The target is a NUDIX domain-containing protein from Terriglobia.

Target sequence: MIIQDGRVLLVERAKEPLKGYWSLPGGAVETGEALEDALRREVLEETGLEVEVLGLVEVFERVTRDVEGAAEYHYILLDYVCVPTGGVLCAADDAAQARWFSLAELDGLRITEGTPPVIRKAFAWFAERTARK

Starting minibinder: SEAFIAFELAIPLKRPAPDPPDPEVVVPLTTTDPDDAPVQRELLERAGAAVERAFRLLGIRNGRVRRRLTAQ

Backbone model:
Amino acid sequence: MIIQDGRVLLVERAKEPLKGYWSLPGGAVETGEALEDALRREVLEETGLEVEVLGLVEVFERVTRDVEGAAEYHYILLDYVCVPTGGVLCAADDAAQARWFSLAELDGLRITEGTPPVIRKAFAWFAERTARK
Amino acid sequence: SEAFIAFELAIPLKRPAPDPPDPEVVVPLTTTDPDDAPVQRELLERAGAAVERAFRLLGIRNGRVRRRLTAQ
């Protein structure tokens, strides 16, 4: 059986909680910033890489509430797939490491909860896109 | 093998202080693959709906969402 592989970038948490767990790199939009500009800025800051944005693969929400139960923060989480176009991989100060992994290599990793389904979706989406070219 | 980054971008919205500015969230997306455009449109609609839900939950009365898909 022949399996077509790619590699995804993950970052290792440097601090508690979940020190030593791997997750997707991530960051937040700043006030007034266009989303794709925020994406390129955050990827560069977190990983040292310049990228081309290919598409969106998932949308999540997370609500935090105050002590009275009223919504205080609402996060809309957008999972994008990008490809590197330049730069040199360099993990940000808040990450212990940044490494490329194939899908098979994920079996031995401690990965933050909720991340593996997104990784699998991104691999499938990316593989389908590259097969069409 | 080919390499990609899956990056999680967060849009943080906060319950407004008195006299807030009018928030607008623009969710743009550029795609170069016309076969993928319907999927990207559906995801943009989901993102916009999530922002609208956030406005309601946080009490943001004058918030606006603009969705924009641009093919290249």

All structures and binding effects described here are computed predictions, and none has been measured.

## Round 1: position 12

Due to valine in place of the binder's Pro12, the predicted interaction is greatly reinforced. In the binder's first strand, proline rests against target Ala28 and Tyr75, while valine touches Tyr73 and Tyr75. Valine suits a strand and restores the backbone NH that proline lacks, which may explain the gain. This design becomes the current lead.

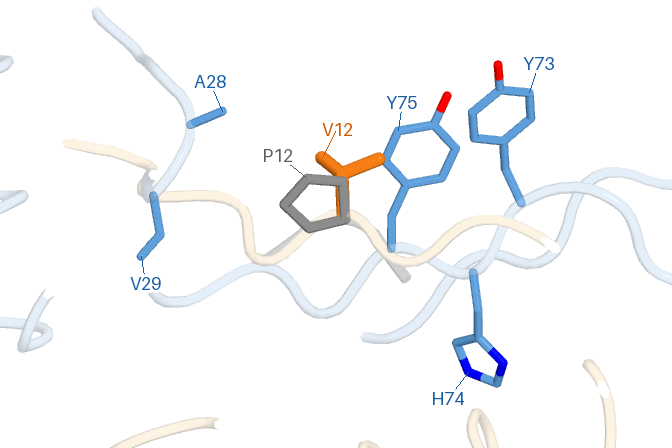
Valine (orange) in place of Pro12 (gray), with target residues in blue, including Ala28, Tyr73 and Tyr75. Dashes in these pictures mark polar contacts in a single prediction; some don't hold up in repeat predictions, and the text doesn't count them.

## Round 2: position 35

Looking at arginine in place of the binder's Asp35, the predicted binding verdict is neutral. This helix aspartate only grazes target Arg132. Arginine lies against Arg132 and hydrogen-bonds to the Lys133 backbone, but the positive charges of Arg129 and Arg132 may cancel any benefit. The edit is dropped.

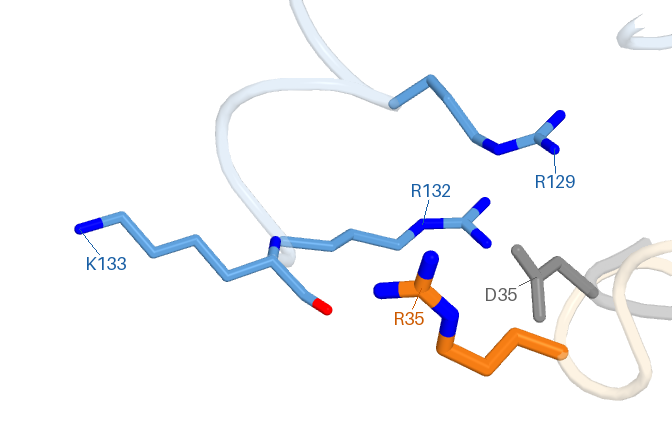
Arginine in place of Asp35, with target Arg129, Arg132 and Lys133.

## Round 3: positions 2 and 28

With arginine in place of the binder's Glu2 and alanine in place of its Pro28, it is expected to bind more tightly. Arg2 keeps the backbone bond to target Arg7 and the contact with Phe126, and adds Thr130. Ala28, in the second strand, gives up proline's contacts with target Gly32, Glu33 and Ala34, while neighboring binder Leu29 settles against target Leu56 and Tyr80. The credit cannot be divided, and both edits join the current lead.

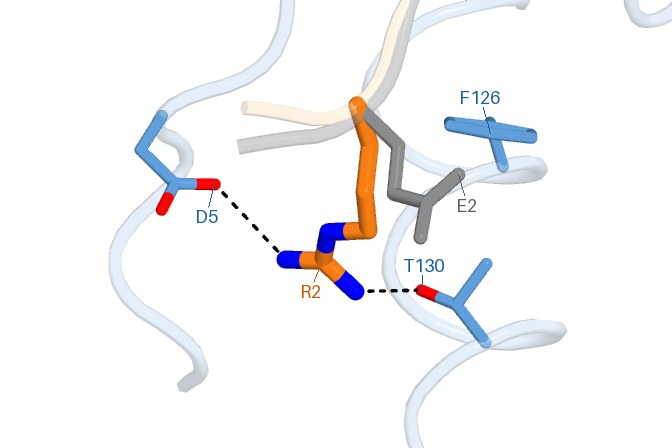
Arginine in place of Glu2, with target Asp5, Phe126 and Thr130.

## Round 4: position 20

Bottom line on aspartate in place of the binder's Pro20: improved predicted binding. Neither residue makes lasting contact with the target from this loop. Binder Arg15 gains a hydrogen bond to the target's Ala70 backbone, so the effect may be indirect. The edit joins the current lead.

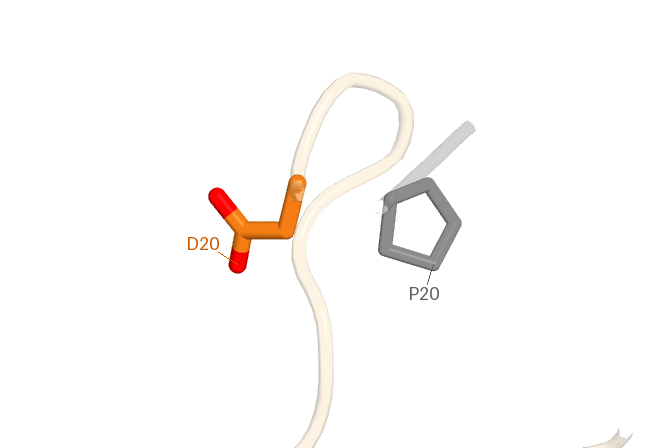
Aspartate in place of Pro20, with no target residue near enough to draw.

## Round 5: position 51

Due to phenylalanine in place of the binder's Val51, the predicted interaction is severely undermined. Both helix residues touch target Ile76, but with phenylalanine, binder Leu9 loses target Tyr80, and Leu29 loses Leu56 and Tyr80. The ring probably crowds a space sized for valine. Val51 stays.

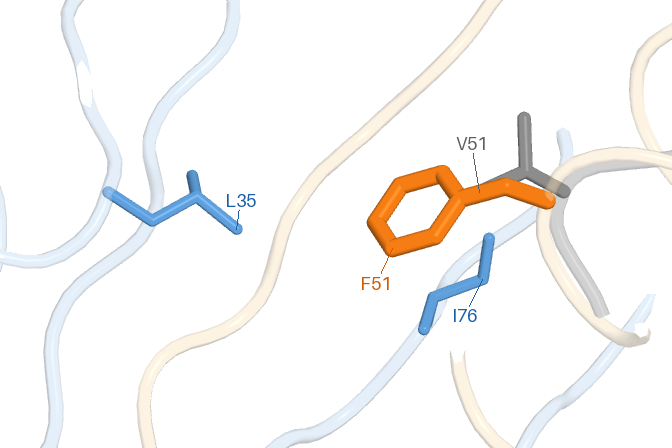
Phenylalanine in place of Val51, with target Leu35 and Ile76.

## Round 6: positions 8 and 26

Looking at arginine in place of the binder's Glu8 and isoleucine in place of its Val26, the predicted verdict is unfavorable. Arg8 turns a like-charge encounter with target Asp79 into a salt bridge, but sits near positive Arg62. Ile26 makes backbone bonds to target Thr31 and Gly32, while binder Ile5 loses target Leu49 and Leu29 loses Leu56. Either edit could be responsible, and neither is kept.

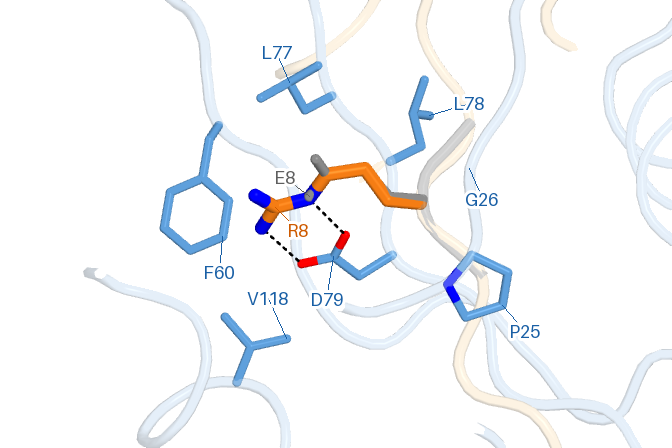
Arginine in place of Glu8, with target residues including Pro25, Leu77 and Asp79.

## Round 7: positions 8 and 43

With arginine in place of the binder's Glu8 and glutamine in place of its Leu43, it is expected to bind less tightly. Arg8 again pairs with target Asp79 near Arg62. In the helix, Leu43 covers target Leu56 through Val59, whereas glutamine retains only Leu56 and a hydrogen bond to the Val57 backbone. Lost hydrophobic cover may contribute, though neither edit is tested alone. Both are dropped.

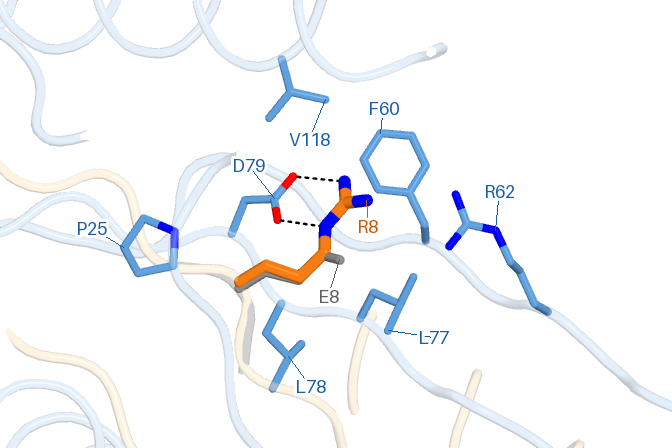
Arginine in place of Glu8, with target residues including Arg62, Leu77 and Asp79.

## Round 8: positions 7 and 14

Bottom line on valine in place of the binder's Phe7 and arginine in place of its Lys14: poorer predicted binding. Phe7 reaches from the first strand to target Pro25, Gly26, Gly27, Leu39, Glu42, Val43 and Glu46. Of these, valine touches only Leu39 and Val43. Arg14 meets target Tyr73 as lysine does, so an underfilled pocket is the likelier, though unproven, cause. Neither edit is kept.

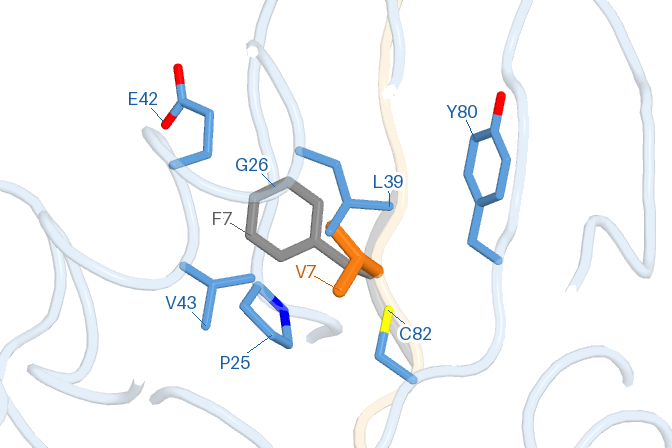
Valine in place of Phe7, with target residues including Pro25, Leu39 and Val43.

## Round 9: position 35

Due to arginine in place of the binder's Asp35, now tried on the current lead, the predicted interaction is essentially undisturbed. Here aspartate forms a salt bridge with target Arg132. Arginine forfeits it but still lies against that residue, suggesting this bridge is dispensable. Asp35 stays.

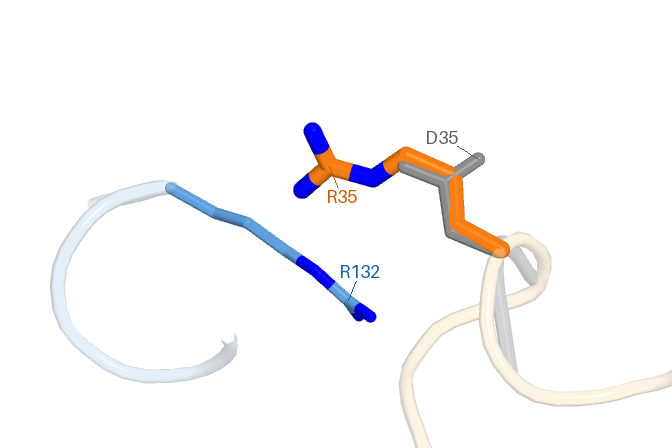
Arginine in place of Asp35, with target Arg132.

## Round 10: positions 13 and 36

Looking at methionine in place of the binder's Leu13 and phenylalanine in place of its Asp36, the predicted verdict is unfavorable. Met13 preserves the backbone bond to target His74. Phe36 abandons the helix's Asp36 salt bridges to target Arg129 and Arg132 and finds no stable partner. Lost charge pairing is a plausible cause, although the edits come together. Both are dropped.

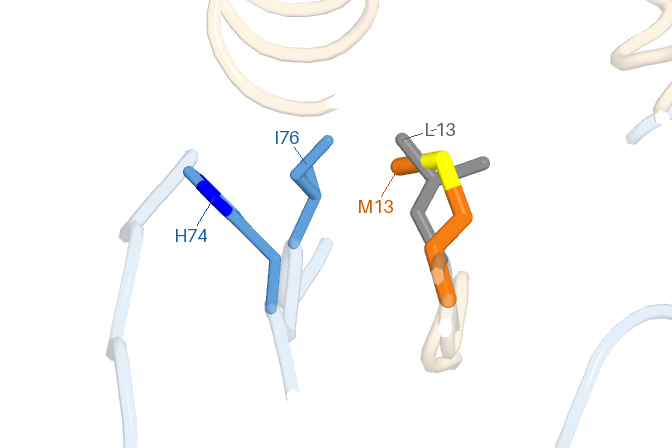
Methionine in place of Leu13, with target His74 and Ile76.

## Round 11: position 57

With asparagine in place of the binder's Leu57, it is expected to bind about as tightly. Leucine only brushes target Val63, Ala71 and His74, while asparagine hydrogen-bonds to His74. This helix position seems peripheral enough to accept either. The current lead is unchanged.

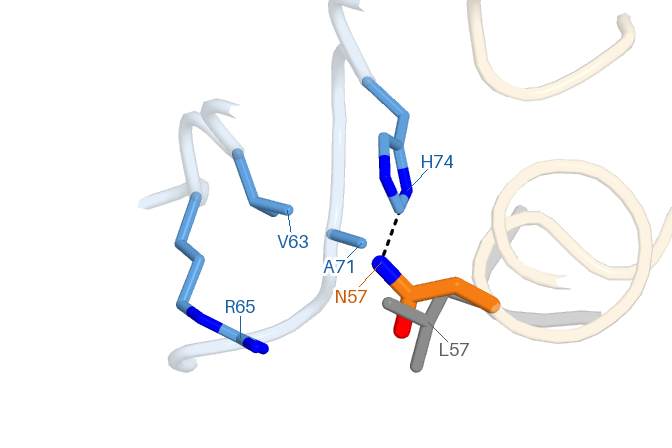
Asparagine in place of Leu57, with target Val63, Arg65, Ala71 and His74.

## Round 12: positions 26 and 36

Bottom line on tyrosine in place of the binder's Val26 and phenylalanine in place of its Asp36: poorer predicted binding. Tyr26 reaches target Gly32, but Phe36 again loses the bridges to Arg129 and Arg132, and binder Ile11 loses target Leu35. Both edits may contribute, and neither is kept.

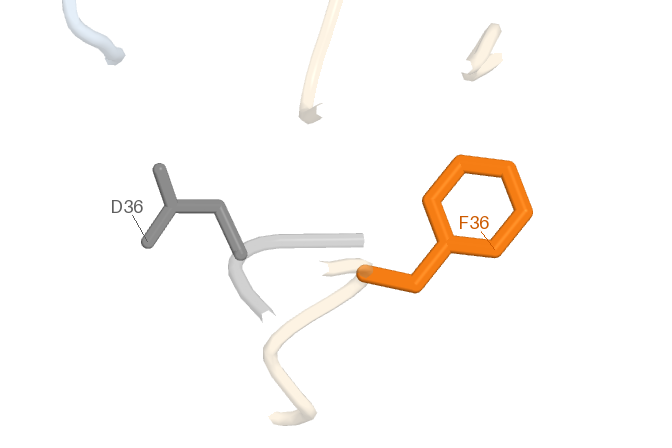
Phenylalanine in place of Asp36, with the old binder laid onto the new pose and no target residue near enough to draw.

## Round 13: positions 7 and 11

Due to arginine in place of the binder's Phe7 and valine in place of its Ile11, the predicted interaction is badly undermined. Arg7 forms salt bridges with target Glu42 and Glu46, but brings charge beside hydrophobic Leu39 and Val43. Val11 trades isoleucine's side-chain contacts with target Leu35, Ile76 and Leu78 for Val29. Binder Arg2 and Phe4 also lose their backbone bonds to target Arg7. Together, the edits seem to unseat the start of the strand, and both are dropped.

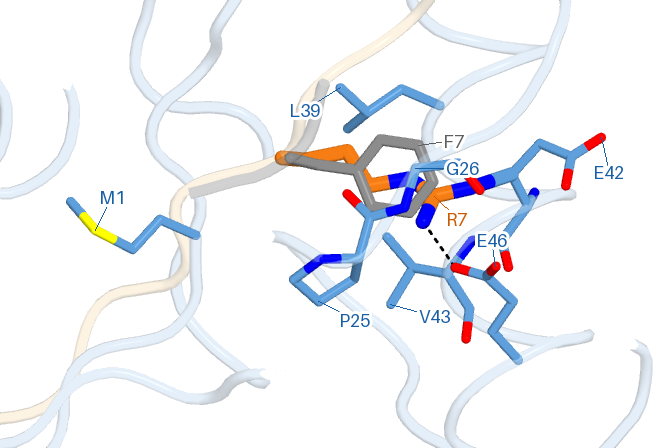
Arginine in place of Phe7, with target residues including Leu39, Glu42, Val43 and Glu46.

## Round 14: position 26

Looking at isoleucine in place of the binder's Val26, this time alone, the predicted verdict is unfavorable. Valine scarcely meets target Leu35, whereas isoleucine makes backbone bonds to Thr31 and Gly32. Yet binder Ile5, Arg15 and Leu29 lose contacts, perhaps because the second strand shifts. Round 6's decline therefore need not come from binder Arg8. Val26 stays.

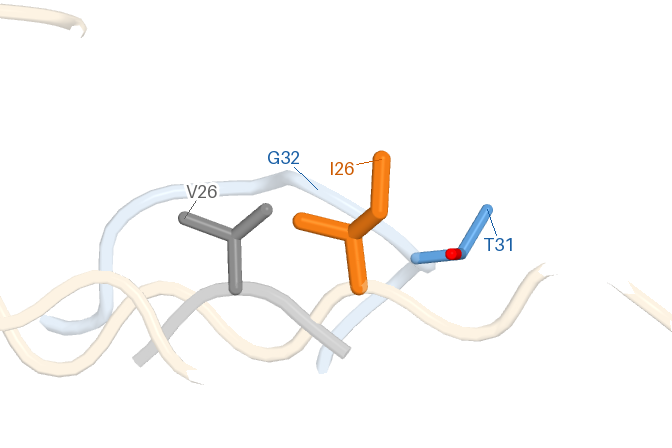
Isoleucine in place of Val26, with target Thr31 and Gly32 and the old binder laid onto the new pose.

## Round 15: position 5

With arginine in place of the binder's Ile5, it is expected to bind far less tightly. Isoleucine nestles among target Leu9, Leu49, Cys82, Pro84 and Trp100. Arginine retains side-chain contact only with Leu49 and Trp100, and the binder's backbone bonds to target Arg7 disappear. This hydrophobic pocket probably cannot accommodate a charge. The edit is dropped.

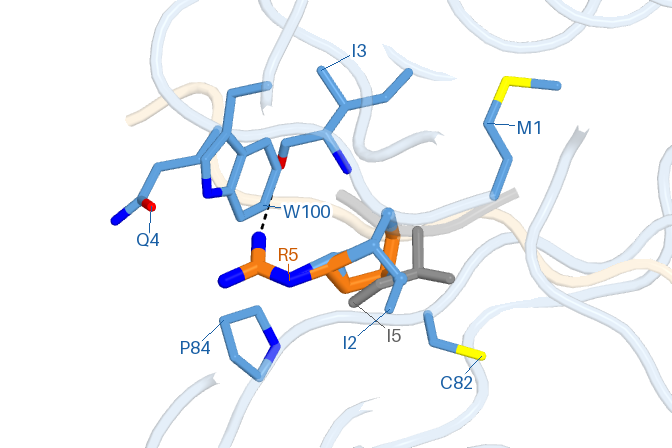
Arginine in place of Ile5, with target residues including Cys82, Pro84 and Trp100.

## Round 16: position 5

Bottom line on leucine in place of the binder's Ile5: predicted binding is about the same. Leucine keeps target Leu9, Leu49 and Trp100, and exchanges packing against Cys82 and Pro84 for Val51. Hydrophobic character appears to matter more here than exact branching. Ile5 stays.

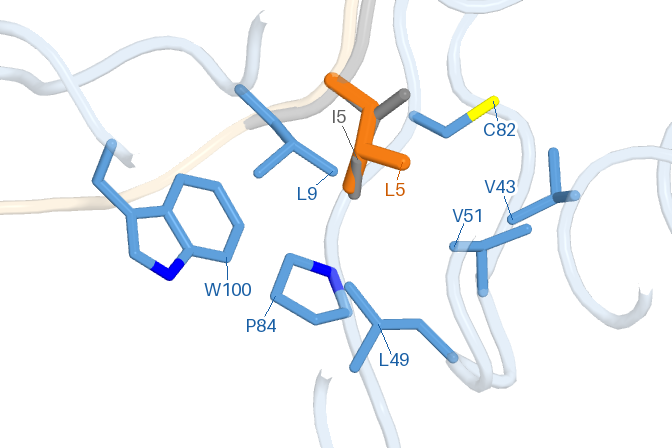
Leucine in place of Ile5, with target residues including Leu9, Leu49, Val51 and Trp100.

## Round 17: positions 32 and 35

Due to proline in place of the binder's Thr32 and arginine in place of its Asp35, the predicted interaction is largely undisturbed. Pro32, in a loop, swaps a hydrogen bond to target Arg129 for contact with Leu54, while Arg35 again lies against Arg132 without a salt bridge. Both seem tolerated, but neither is adopted.

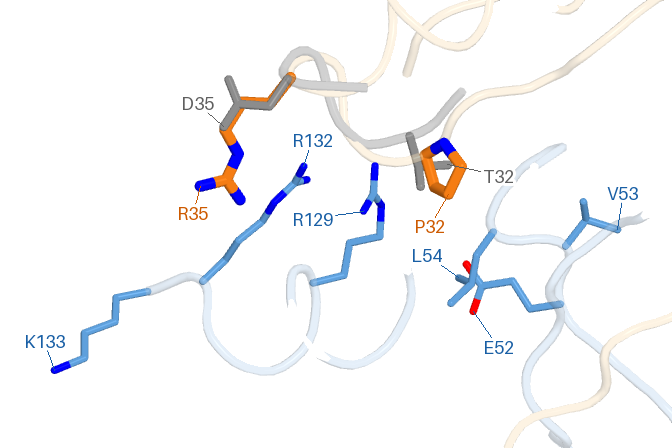
Proline in place of Thr32 and arginine in place of Asp35, with target residues including Leu54, Arg129 and Arg132.

## Round 18: position 13

Looking at tyrosine in place of the binder's Leu13, the predicted verdict is neutral. Tyrosine keeps the backbone bond to target His74 and adds contact with Ile76. This position probably contributes mainly through its backbone. The current lead stands.

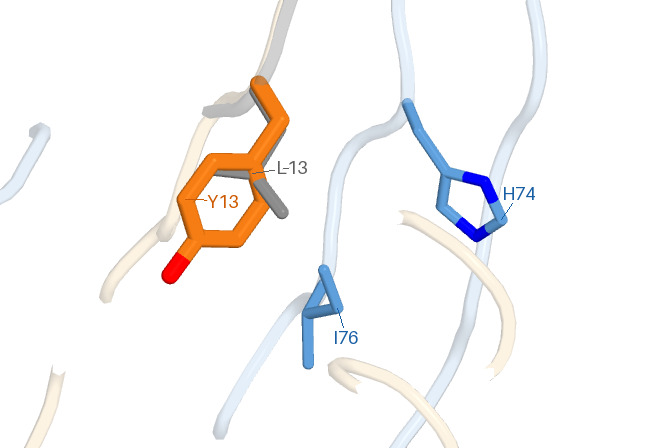
Tyrosine in place of Leu13, with target His74 and Ile76.

## Round 19: position 35

With valine in place of the binder's Asp35, it is expected to bind less tightly. Valine loses both the salt bridge and the packing with target Arg132, and only skims Arg129. Since arginine is tolerated, the bridge alone is an unlikely explanation. Lost packing, or valine's poor fit to a helix, may matter more. The edit is dropped.

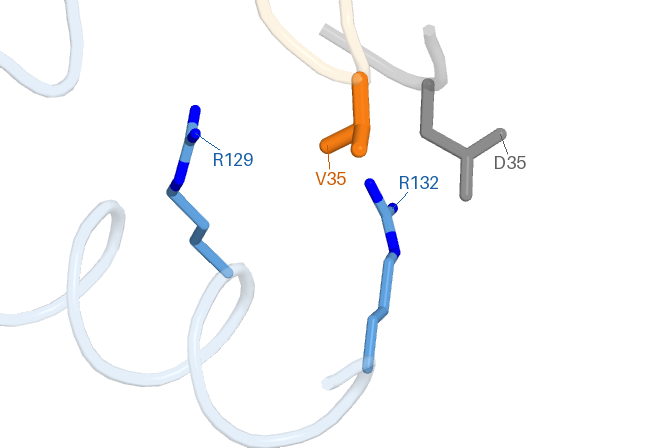
Valine in place of Asp35, with target Arg129 and Arg132.

## The resulting design

The best design comes from round 4. It carries Arg2, Val12, Asp20 and Ala28, has a confidently modelled interface, and is predicted to bind far better than the starting binder.

Final sequence: SRAFIAFELAIVLKRPAPDDPDPEVVVALTTTDPDDAPVQRELLERAGAAVERAFRLLGIRNGRVRRRLTAQ

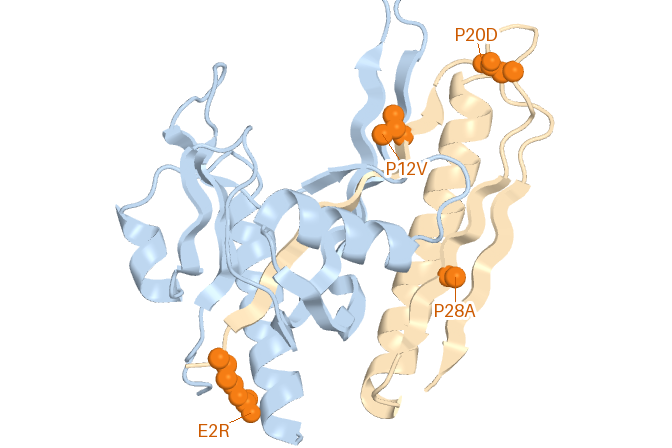
The final complex, with the target in pale blue, the binder in pale orange and the changed side chains as orange spheres.

## What this target wants

The predictions favor a binder whose first strand pairs with the target's backbone and fills the hydrophobic sites alongside it. On the binder, that means Phe4 against target Phe123 and Phe126, isoleucine or leucine at position 5 near Trp100, and Leu9 and Ile11 against target Leu35. Valine is preferred to proline at position 12. Phenylalanine appears best at position 7, although its replacements come only in paired edits.

Outside that strand, the predictions favor compact valines at binder positions 26 and 51, and the alanine and aspartate that replace prolines at 28 and 20. More tentatively, they support Leu43 over target Leu56 through Val59, and Asp36 facing target Arg129 and Arg132. Position 35 accepts aspartate or arginine, and positions 13 and 57 allow some variation.

They disfavor charge at position 5, extra bulk at 26 or 51, and valine at 35. New salt bridges or hydrogen bonds bring no predicted gain in these rounds when established packing is lost along with them.